# A minibinder for the strands of a DUF2218 protein

The target is a DUF2218 domain-containing protein from Pseudonocardiaceae, possibly one domain of it: MIVVIADEFGEDRSTTHTLPRKAGSMPTATGLTETSRARRYLSQLCKHLSNRGMHVETSGDTYGFADFGFGTCTLHAHPHGLVIELDVSEPRALKRAQQALTRDIERFGRRDALTVTWGP

The starting binder has 91 residues: SGAELRLYALGLEYIRASPVGGVRGYIEYIKEKAPPKARRKIEKNERKIIRRLRKGAKIRLRDPREAEKLVKALDEFLELLAPSAPEIARQ

Structure prediction before any mutation:
Amino acid sequence: MIVVIADEFGEDRSTTHTLPRKAGSMPTATGLTETSRARRYLSQLCKHLSNRGMHVETSGDTYGFADFGFGTCTLHAHPHGLVIELDVSEPRALKRAQQALTRDIERFGRRDALTVTWGP
Amino acid sequence: SGAELRLYALGLEYIRASPVGGVRGYIEYIKEKAPPKARRKIEKNERKIIRRLRKGAKIRLRDPREAEKLVKALDEFLELLAPSAPEIARQ
Repeated sequence: MIVVIADEFGEDRSTTHTLPRKAGSMPTATGLTETSRARRYLSQLCKHLSNRGMHVETSGDTYGFADFGFGTCTLHAHPHGLVIELDVSEPRALKRAQQALTRDIERFGRRDALTVTWGP
Repeated sequence: SGAELRLYALGLEYIRASPVGGVRGYIEYIKEKAPPKARRKIEKNERKIIRRLRKGAKIRLRDPREAEKLVKALDEFLELLAPSAPEIARQ
């Protein structure tokens, strides 16, 4: 897309290109962990994140929210598993957040052989 | 069971992208994927489903900590779909 920018009155500088930011364009990812114990793991993960100094808020044991500073994580405890939503400010940090959460969940759920499947 | 989890997660993604408009988009996507029997169940209940999902979405938009109504609405919708969830979730 070509944006024409006039310099003061009557002048065109036709090669400057400015792309608008779309609403909801933050790098995001959704992770899925199948388990019948999602509420337990949500509580355990939220406690862990709080103990590591992150701002964490929960609604019972079915919903959790954590602010990492560079992004946020929401956790949903569904009867069939845990849903993890990541919203980060930097694309390069998204992969690190996914890896860190995967590591924590696999460690906490080793007995249940938990894994995390990340989608778009 | 994994199929239900995937459809639940998909609903959350649609609503995150557009808290009110995403509800309609999600329902239309599910209807397109659903076998005829499941589609008819959705269409019969569509007004109630959309109303409850939108209400839950708006509450969570104002306070991200308050997800209970959205979760309940998604769970009820998925319960309606349960027999057909594997077919709907298949890619």

The site lies mostly on the target's strands. The binder's helix 1 rests on a nonpolar patch formed by target Leu32 and Val83, beside His76, His78 and His80, and reaches toward Thr30 and Glu85. A binder loop also meets target Glu85, while helix 4 starts near target Glu57 and Tyr63. Every structure and outcome here reflects a computer's prediction of the interface, not a laboratory measurement.

## Polar contacts and the nonpolar patch

How is the G2E, R60M, R65K mutant predicted to fare against the starting design?

It fares far worse, and no reliable pose emerges. In the starting binder, Gly2 grazes target Glu34, loop residue Arg60 forms a salt bridge with target Glu85, and Arg65 in helix 4 forms one with target Glu57. Methionine cannot make a salt bridge, and the new glutamate might repel Glu34, but the edits cannot be judged separately.

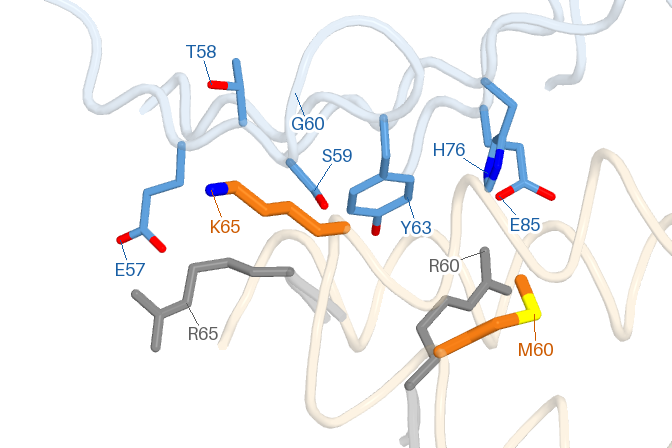
R60M and R65K on the earlier pose near target Glu57, Tyr63 and Glu85, with old side chains gray, new ones orange and target residues blue. The close-ups each come from a single predicted structure, whose polar contacts are dashed; the discussion ignores those that don't recur across predictions.

Is E13Q a help, a hindrance or neither for predicted binding?

A large help, and this mutant becomes the best design so far. In helix 1, the binder's Glu13 hydrogen-bonds to target Thr30. Gln13 keeps that bond and also packs against the threonine, while binder Tyr8 gains a hydrogen bond to target His76. A neutral amide probably suits this spot because it can still bond without bringing negative charge near target Glu85.

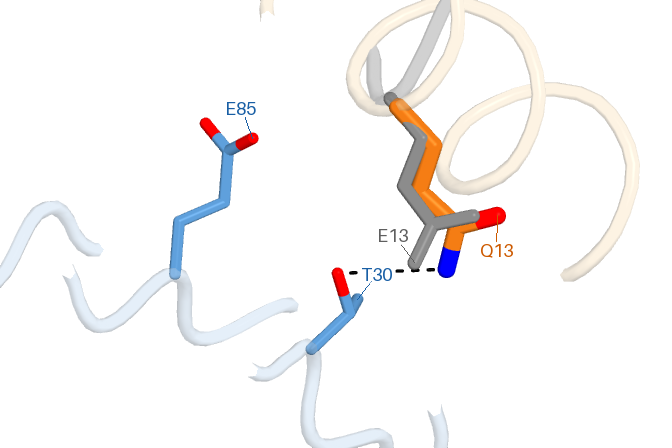
E13Q beside target Thr30 and Glu85.

True or false: would L5A raise the binder's predicted affinity?

False; it falls steeply. The binder's Leu5, in helix 1, nestles among target Leu32, Glu34, His78, His80, Gly81 and Val83. With alanine, the binder cannot be placed with confidence. This lone edit suggests that leucine fills a hollow that a methyl group leaves mostly empty.

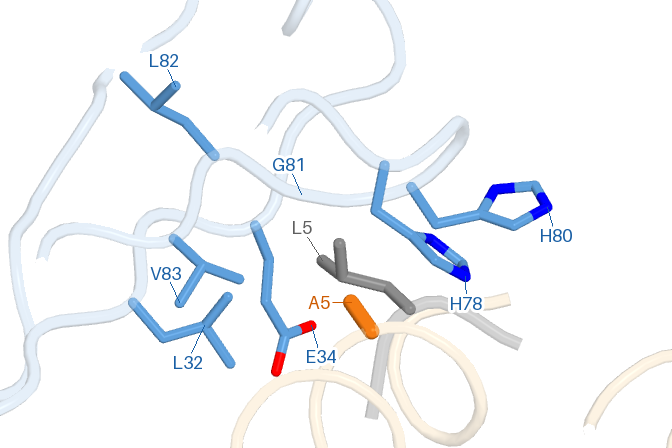
L5A among target Leu32, Glu34, His78, His80 and Val83.

## Helix 4 and the contact face of helix 1

Would A82S be worth keeping for binding?

No, predicted binding declines sharply. Neither alanine nor serine at this position in the binder's helix 4 touches the target steadily, so the contacts do not explain the result.

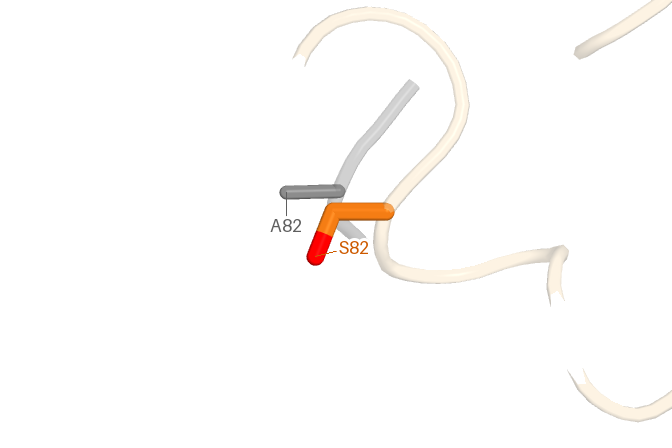
A82S, with no target residue close enough to be drawn.

In what direction, if any, would L5K, L12K and R60V move predicted binding?

Far downward, leaving no dependable pose. The binder's Leu5 sits at the nonpolar patch, and Leu12 lies against target His76 and Glu85. Lysines would put charges on both packing surfaces, which is usually costly. Valine also cannot reproduce binder Arg60's hydrogen bond to target Thr74 or its salt bridge with Glu85. Any of these could contribute.

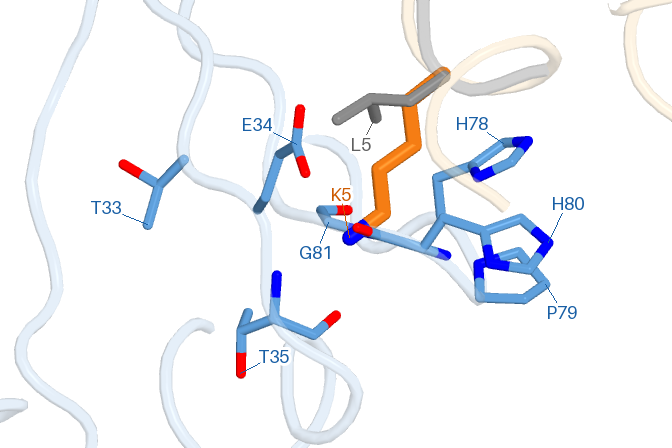
L5K on the earlier pose near target Glu34, His78 and His80.

How does the A9T, L12F, A67L mutant compare with the best design so far?

It is predicted to fare much worse, and its placement is uncertain. Before the edits, binder Ala9 fits against target Leu32 and Val83, Leu12 against His76 and Glu85, and Ala67 in helix 4 against Tyr63. Every replacement is larger, so crowding is plausible, though the source is unresolved.

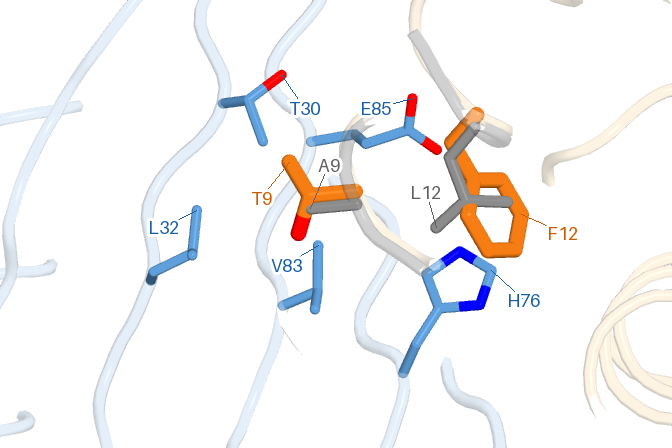
L12F and A9T on the earlier pose near target Leu32, His76, Val83 and Glu85.

What is the predicted verdict on L5V with R65I?

A major hindrance, with no convincing pose. Valine is nonpolar but shorter than the binder's Leu5, and may not reach into the hollow by target Leu32 and Val83. Isoleucine cannot keep the salt bridge to target Glu57 made by binder Arg65, which also packs on target Phe65. The result fits a need for leucine's shape without isolating it.

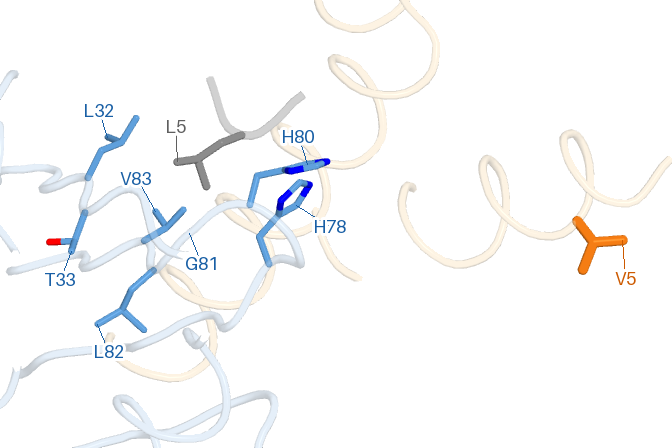
L5V on the earlier pose near target Leu32, His78 and Val83.

## The start of helix 4 and the flanks of helix 1

True or false: is P64F expected to strengthen binding?

False; it is expected to weaken it greatly. The binder's Pro64, at the start of helix 4, packs on target Phe65 and makes a backbone hydrogen bond to Tyr63. Phenylalanine instead leans on target Glu57 and Tyr63, and the pose shifts.

Binder Leu61 gains a backbone bond to target Tyr63, and binder Glu68 meets target Ser59. However, the binder loses Tyr8's hydrogen bond to target His76, along with Leu12's packing and Arg60's salt bridge at target Glu85. A bulky ring here seems to disturb distant contacts.

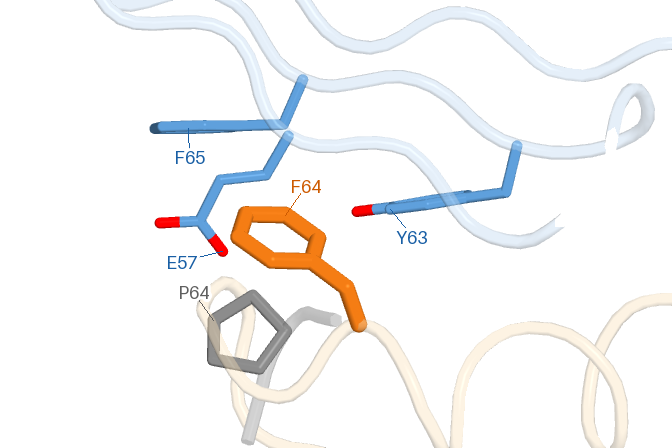
P64F near target Glu57, Tyr63 and Phe65, with the old binder laid onto the new pose.

Are E4M, A9D and R65G worth adopting together?

No, modelled binding drops a long way, and the binder takes a different pose. Its Met4 still packs on target His80 but lacks Glu4's hydrogen bond. Asp9 only brushes target Thr30 and Leu32, whereas Ala9 packed on Leu32 and Val83. Binder Gly65 just skims target Ser59, giving up arginine's contacts with Glu57 and Phe65. A charge facing the nonpolar patch is a reasonable suspect, though not a proven one.

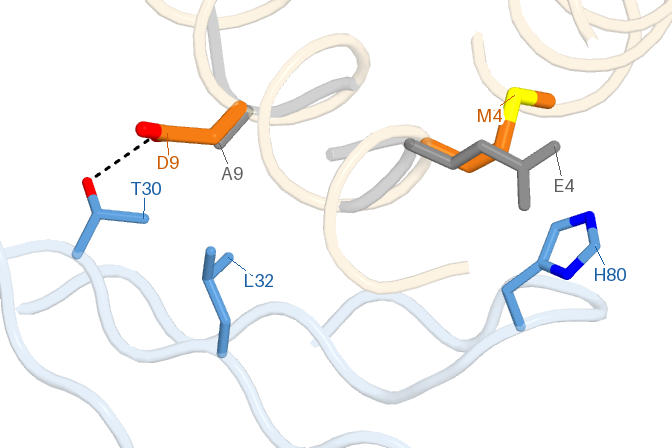
A9D and E4M near target Thr30, Leu32 and His80, with the old binder laid onto the new pose.

Which way would Y8A and P64M move computed binding?

Steeply downward, and no trustworthy pose remains. The binder's Tyr8 hydrogen-bonds to target His76 and packs on His76, His78 and Val83; alanine has neither its ring nor its hydroxyl. Methionine replaces the rigid binder Pro64 beside target Tyr63 and Phe65 with a flexible chain. Either edit could be responsible.

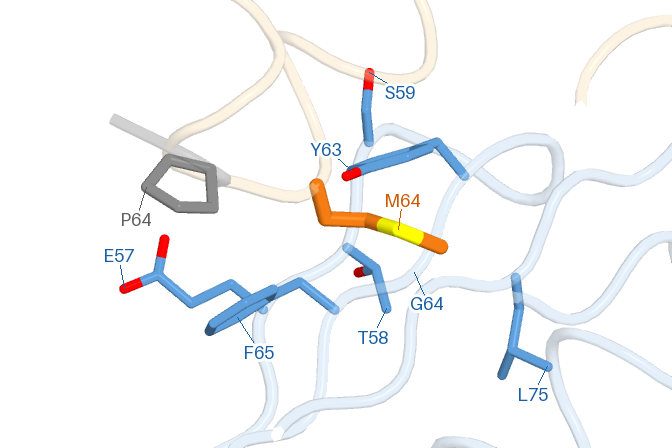
P64M on the earlier pose near target Glu57, Tyr63 and Phe65.

How is P64L alone predicted to fare?

Far worse than the best design so far. Binder Leu64 spreads over target Glu57, Thr58, Ser59 and Tyr63, replacing proline's backbone bond to Tyr63 and packing on Phe65. In the binder's loop, Leu61 bonds to target Tyr63 and Arg62 meets target Phe65. Yet the same contacts with target His76 and Glu85 disappear as with P64F. Proline's compact, rigid ring may set the helix start in a way that larger residues cannot.

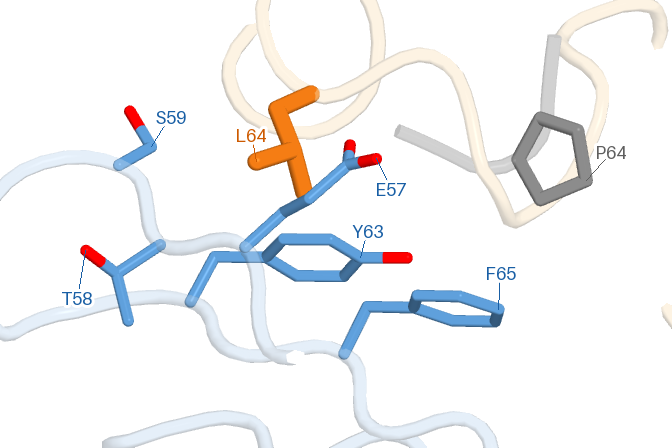
P64L near target Glu57, Thr58, Ser59, Tyr63 and Phe65, with the old binder laid onto the new pose.

Do E4A, Y8R and R60E help or hinder predicted binding?

They hinder it severely, and the binder's position is unresolved. Alanine cannot make binder Glu4's hydrogen bond to target His80, and arginine replaces Tyr8's aromatic ring against the target histidines. Reversing the charge of binder Arg60 would set an acid beside its former partner, target Glu85. Their individual costs are unknown.

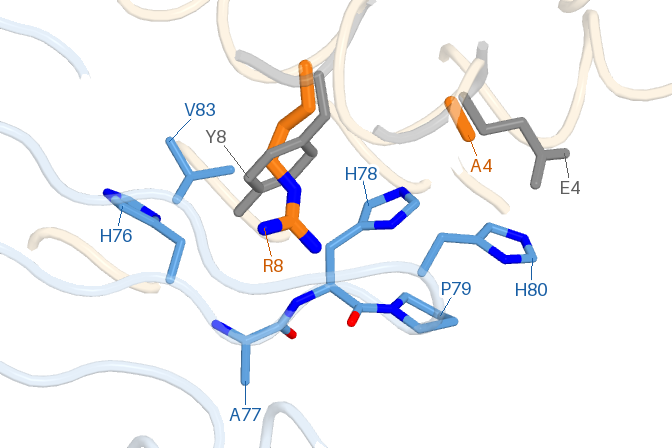
Y8R and E4A on the earlier pose near target His76, His78, His80 and Val83.

True or false: would R6Y boost modelled affinity?

False; it goes down a great deal. Arginine and tyrosine at this position in the binder's helix 1 both make only glancing contact with target Leu32, so the contacts offer no explanation.

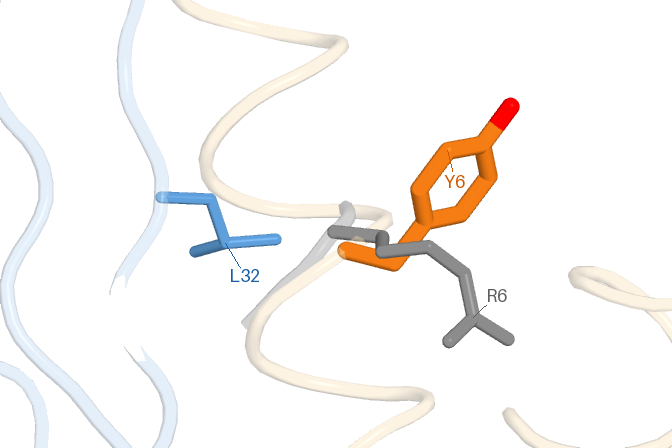
R6Y beside target Leu32.

## The loop and the binder's N-terminus

Would G2L, L61R and E68Q be worth keeping?

Yes, predicted binding improves, and this mutant is now the best design so far. Binder Leu2 packs on target Glu34, which glycine hardly reached. Neither Leu61 in the loop nor Glu68 in helix 4 had a steady target contact. Now binder Arg61 forms a salt bridge with target Asp87, packs on Phe65 and Thr74, and makes a backbone bond to Tyr63. Binder Gln68 hydrogen-bonds to target Ser59 and Thr62 and packs on Ser59.

Nearby, binder Arg62 packs on target Phe65 and pairs with target Asp67, while binder Pro64 meets target Glu57. The binder gives up Arg60's salt bridge with target Glu85, Glu4's packing on His80 and Leu5's on Glu34. Arginine and a neutral amide plausibly suit this acidic, hydroxyl-rich surface, but the gain belongs to the edits as a group.

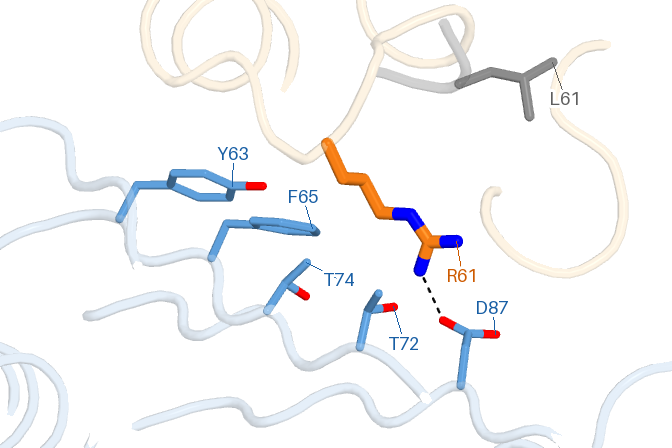
L61R near target Tyr63, Phe65, Thr74 and Asp87, with the old binder laid onto the new pose.

Where would L12F and R61L take predicted binding?

Sharply downward, with no well-defined pose. The binder's Leu12 fits against target His76, Val83 and Glu85, where phenylalanine may be too bulky. Returning binder position 61 to leucine removes the charge that pairs with target Asp87. Both mutants containing L12F fare poorly in prediction, but neither tests it alone.

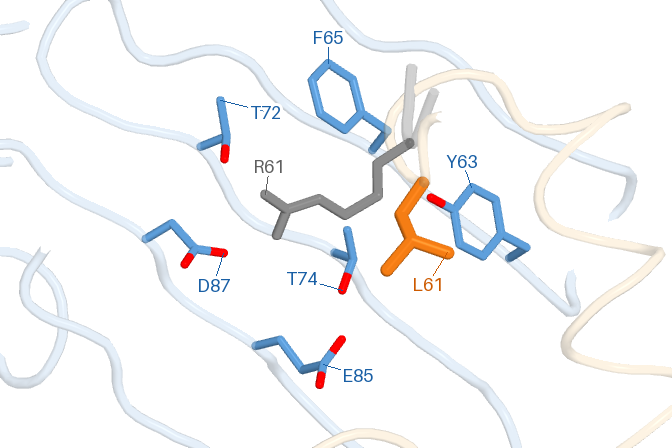
R61L on the earlier pose near target Phe65, Thr74 and Asp87.

How is the L2G, E4S mutant expected to compare with the best design so far?

It fares better and takes its place. Binder position 2 returns to glycine, trading its packing on target Glu34 for a light touch on His80. Binder Ser4 hydrogen-bonds to target His78, whereas Glu4 only grazed His78 and His80. The binder's Leu5 regains target Glu34, although Tyr8 loses target Val83. Smaller residues may let this end of helix 1 settle against the histidines, and Leu2 appears dispensable.

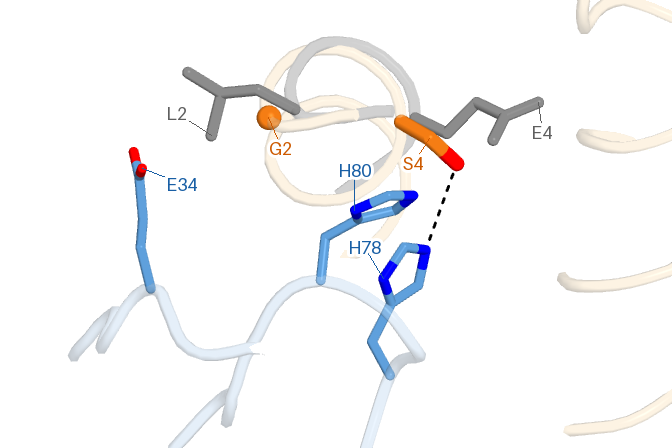
E4S and L2G near target Glu34, His78 and His80.

Are S1T and R61S a predicted help, a hindrance or neither?

A large hindrance. At the binder's N-terminus, threonine keeps Ser1's backbone bond to target His80. Binder Ser61 likewise keeps its backbone bond to target Tyr63, but loses arginine's salt bridge with Asp87 and its packing on Phe65 and Thr74. Binder Ser4's bond to target His78 also goes. Losing arginine's reach and charge is the likelier cause, though S1T may contribute.

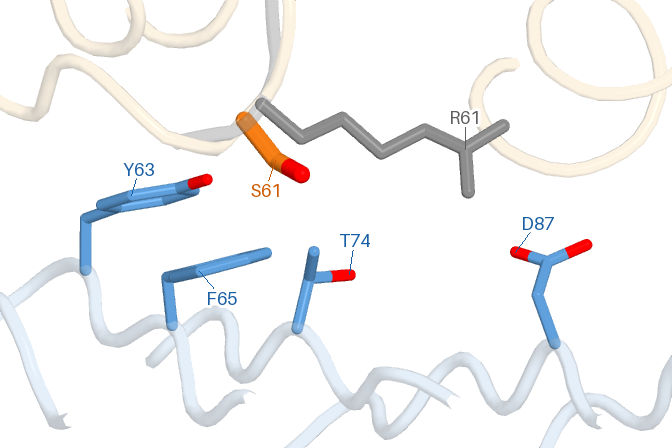
R61S near target Tyr63, Phe65, Thr74 and Asp87.

## What this target wants

The best design overall carries E4S, E13Q, L61R and E68Q. It has a confidently modelled interface and is predicted to bind far better than the start.

Its sequence is: SGASLRLYALGLQYIRASPVGGVRGYIEYIKEKAPPKARRKIEKNERKIIRRLRKGAKIRRRDPREAQKLVKALDEFLELLAPSAPEIARQ

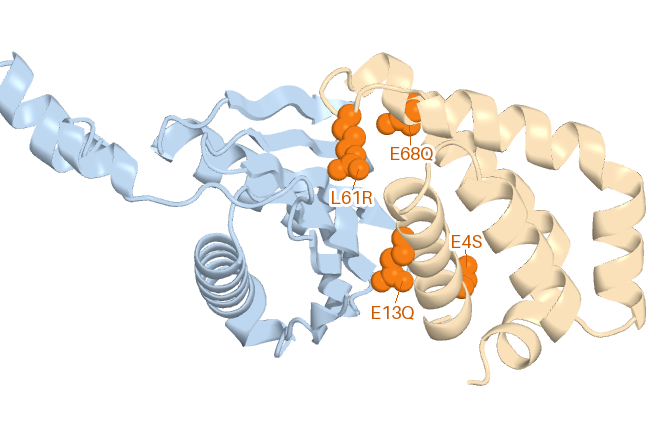
The whole final complex, with the target pale blue, the binder pale orange and side chains that differ from the start as orange spheres.

Along the binder's helix 1, the predictions favor Leu5 and a small Ala9 against target Leu32, with Tyr8 and Leu12 covering target His76 and its neighbors. Polar residues flank them: a small Ser4 bonds to target His78, a neutral Gln13 bonds to Thr30, and Arg16, never edited, pairs with Glu85.

In the binder's loop and helix 4, they favor Arg61 and Arg62 facing target Asp87 and Asp67, a compact Pro64 and Ala67 against target Tyr63, and Gln68 bonding to target Ser59 and Thr62. The evidence is firmest for Leu5, Gln13 and Pro64, which are tested alone.

The predictions argue against shrinking binder Leu5 or enlarging Pro64 and, less directly, against adding charge or bulk to helix 1's nonpolar face or removing Arg61. They also favor leaving binder Arg6 and Ala82 as they are, even though these make little or no contact with the target.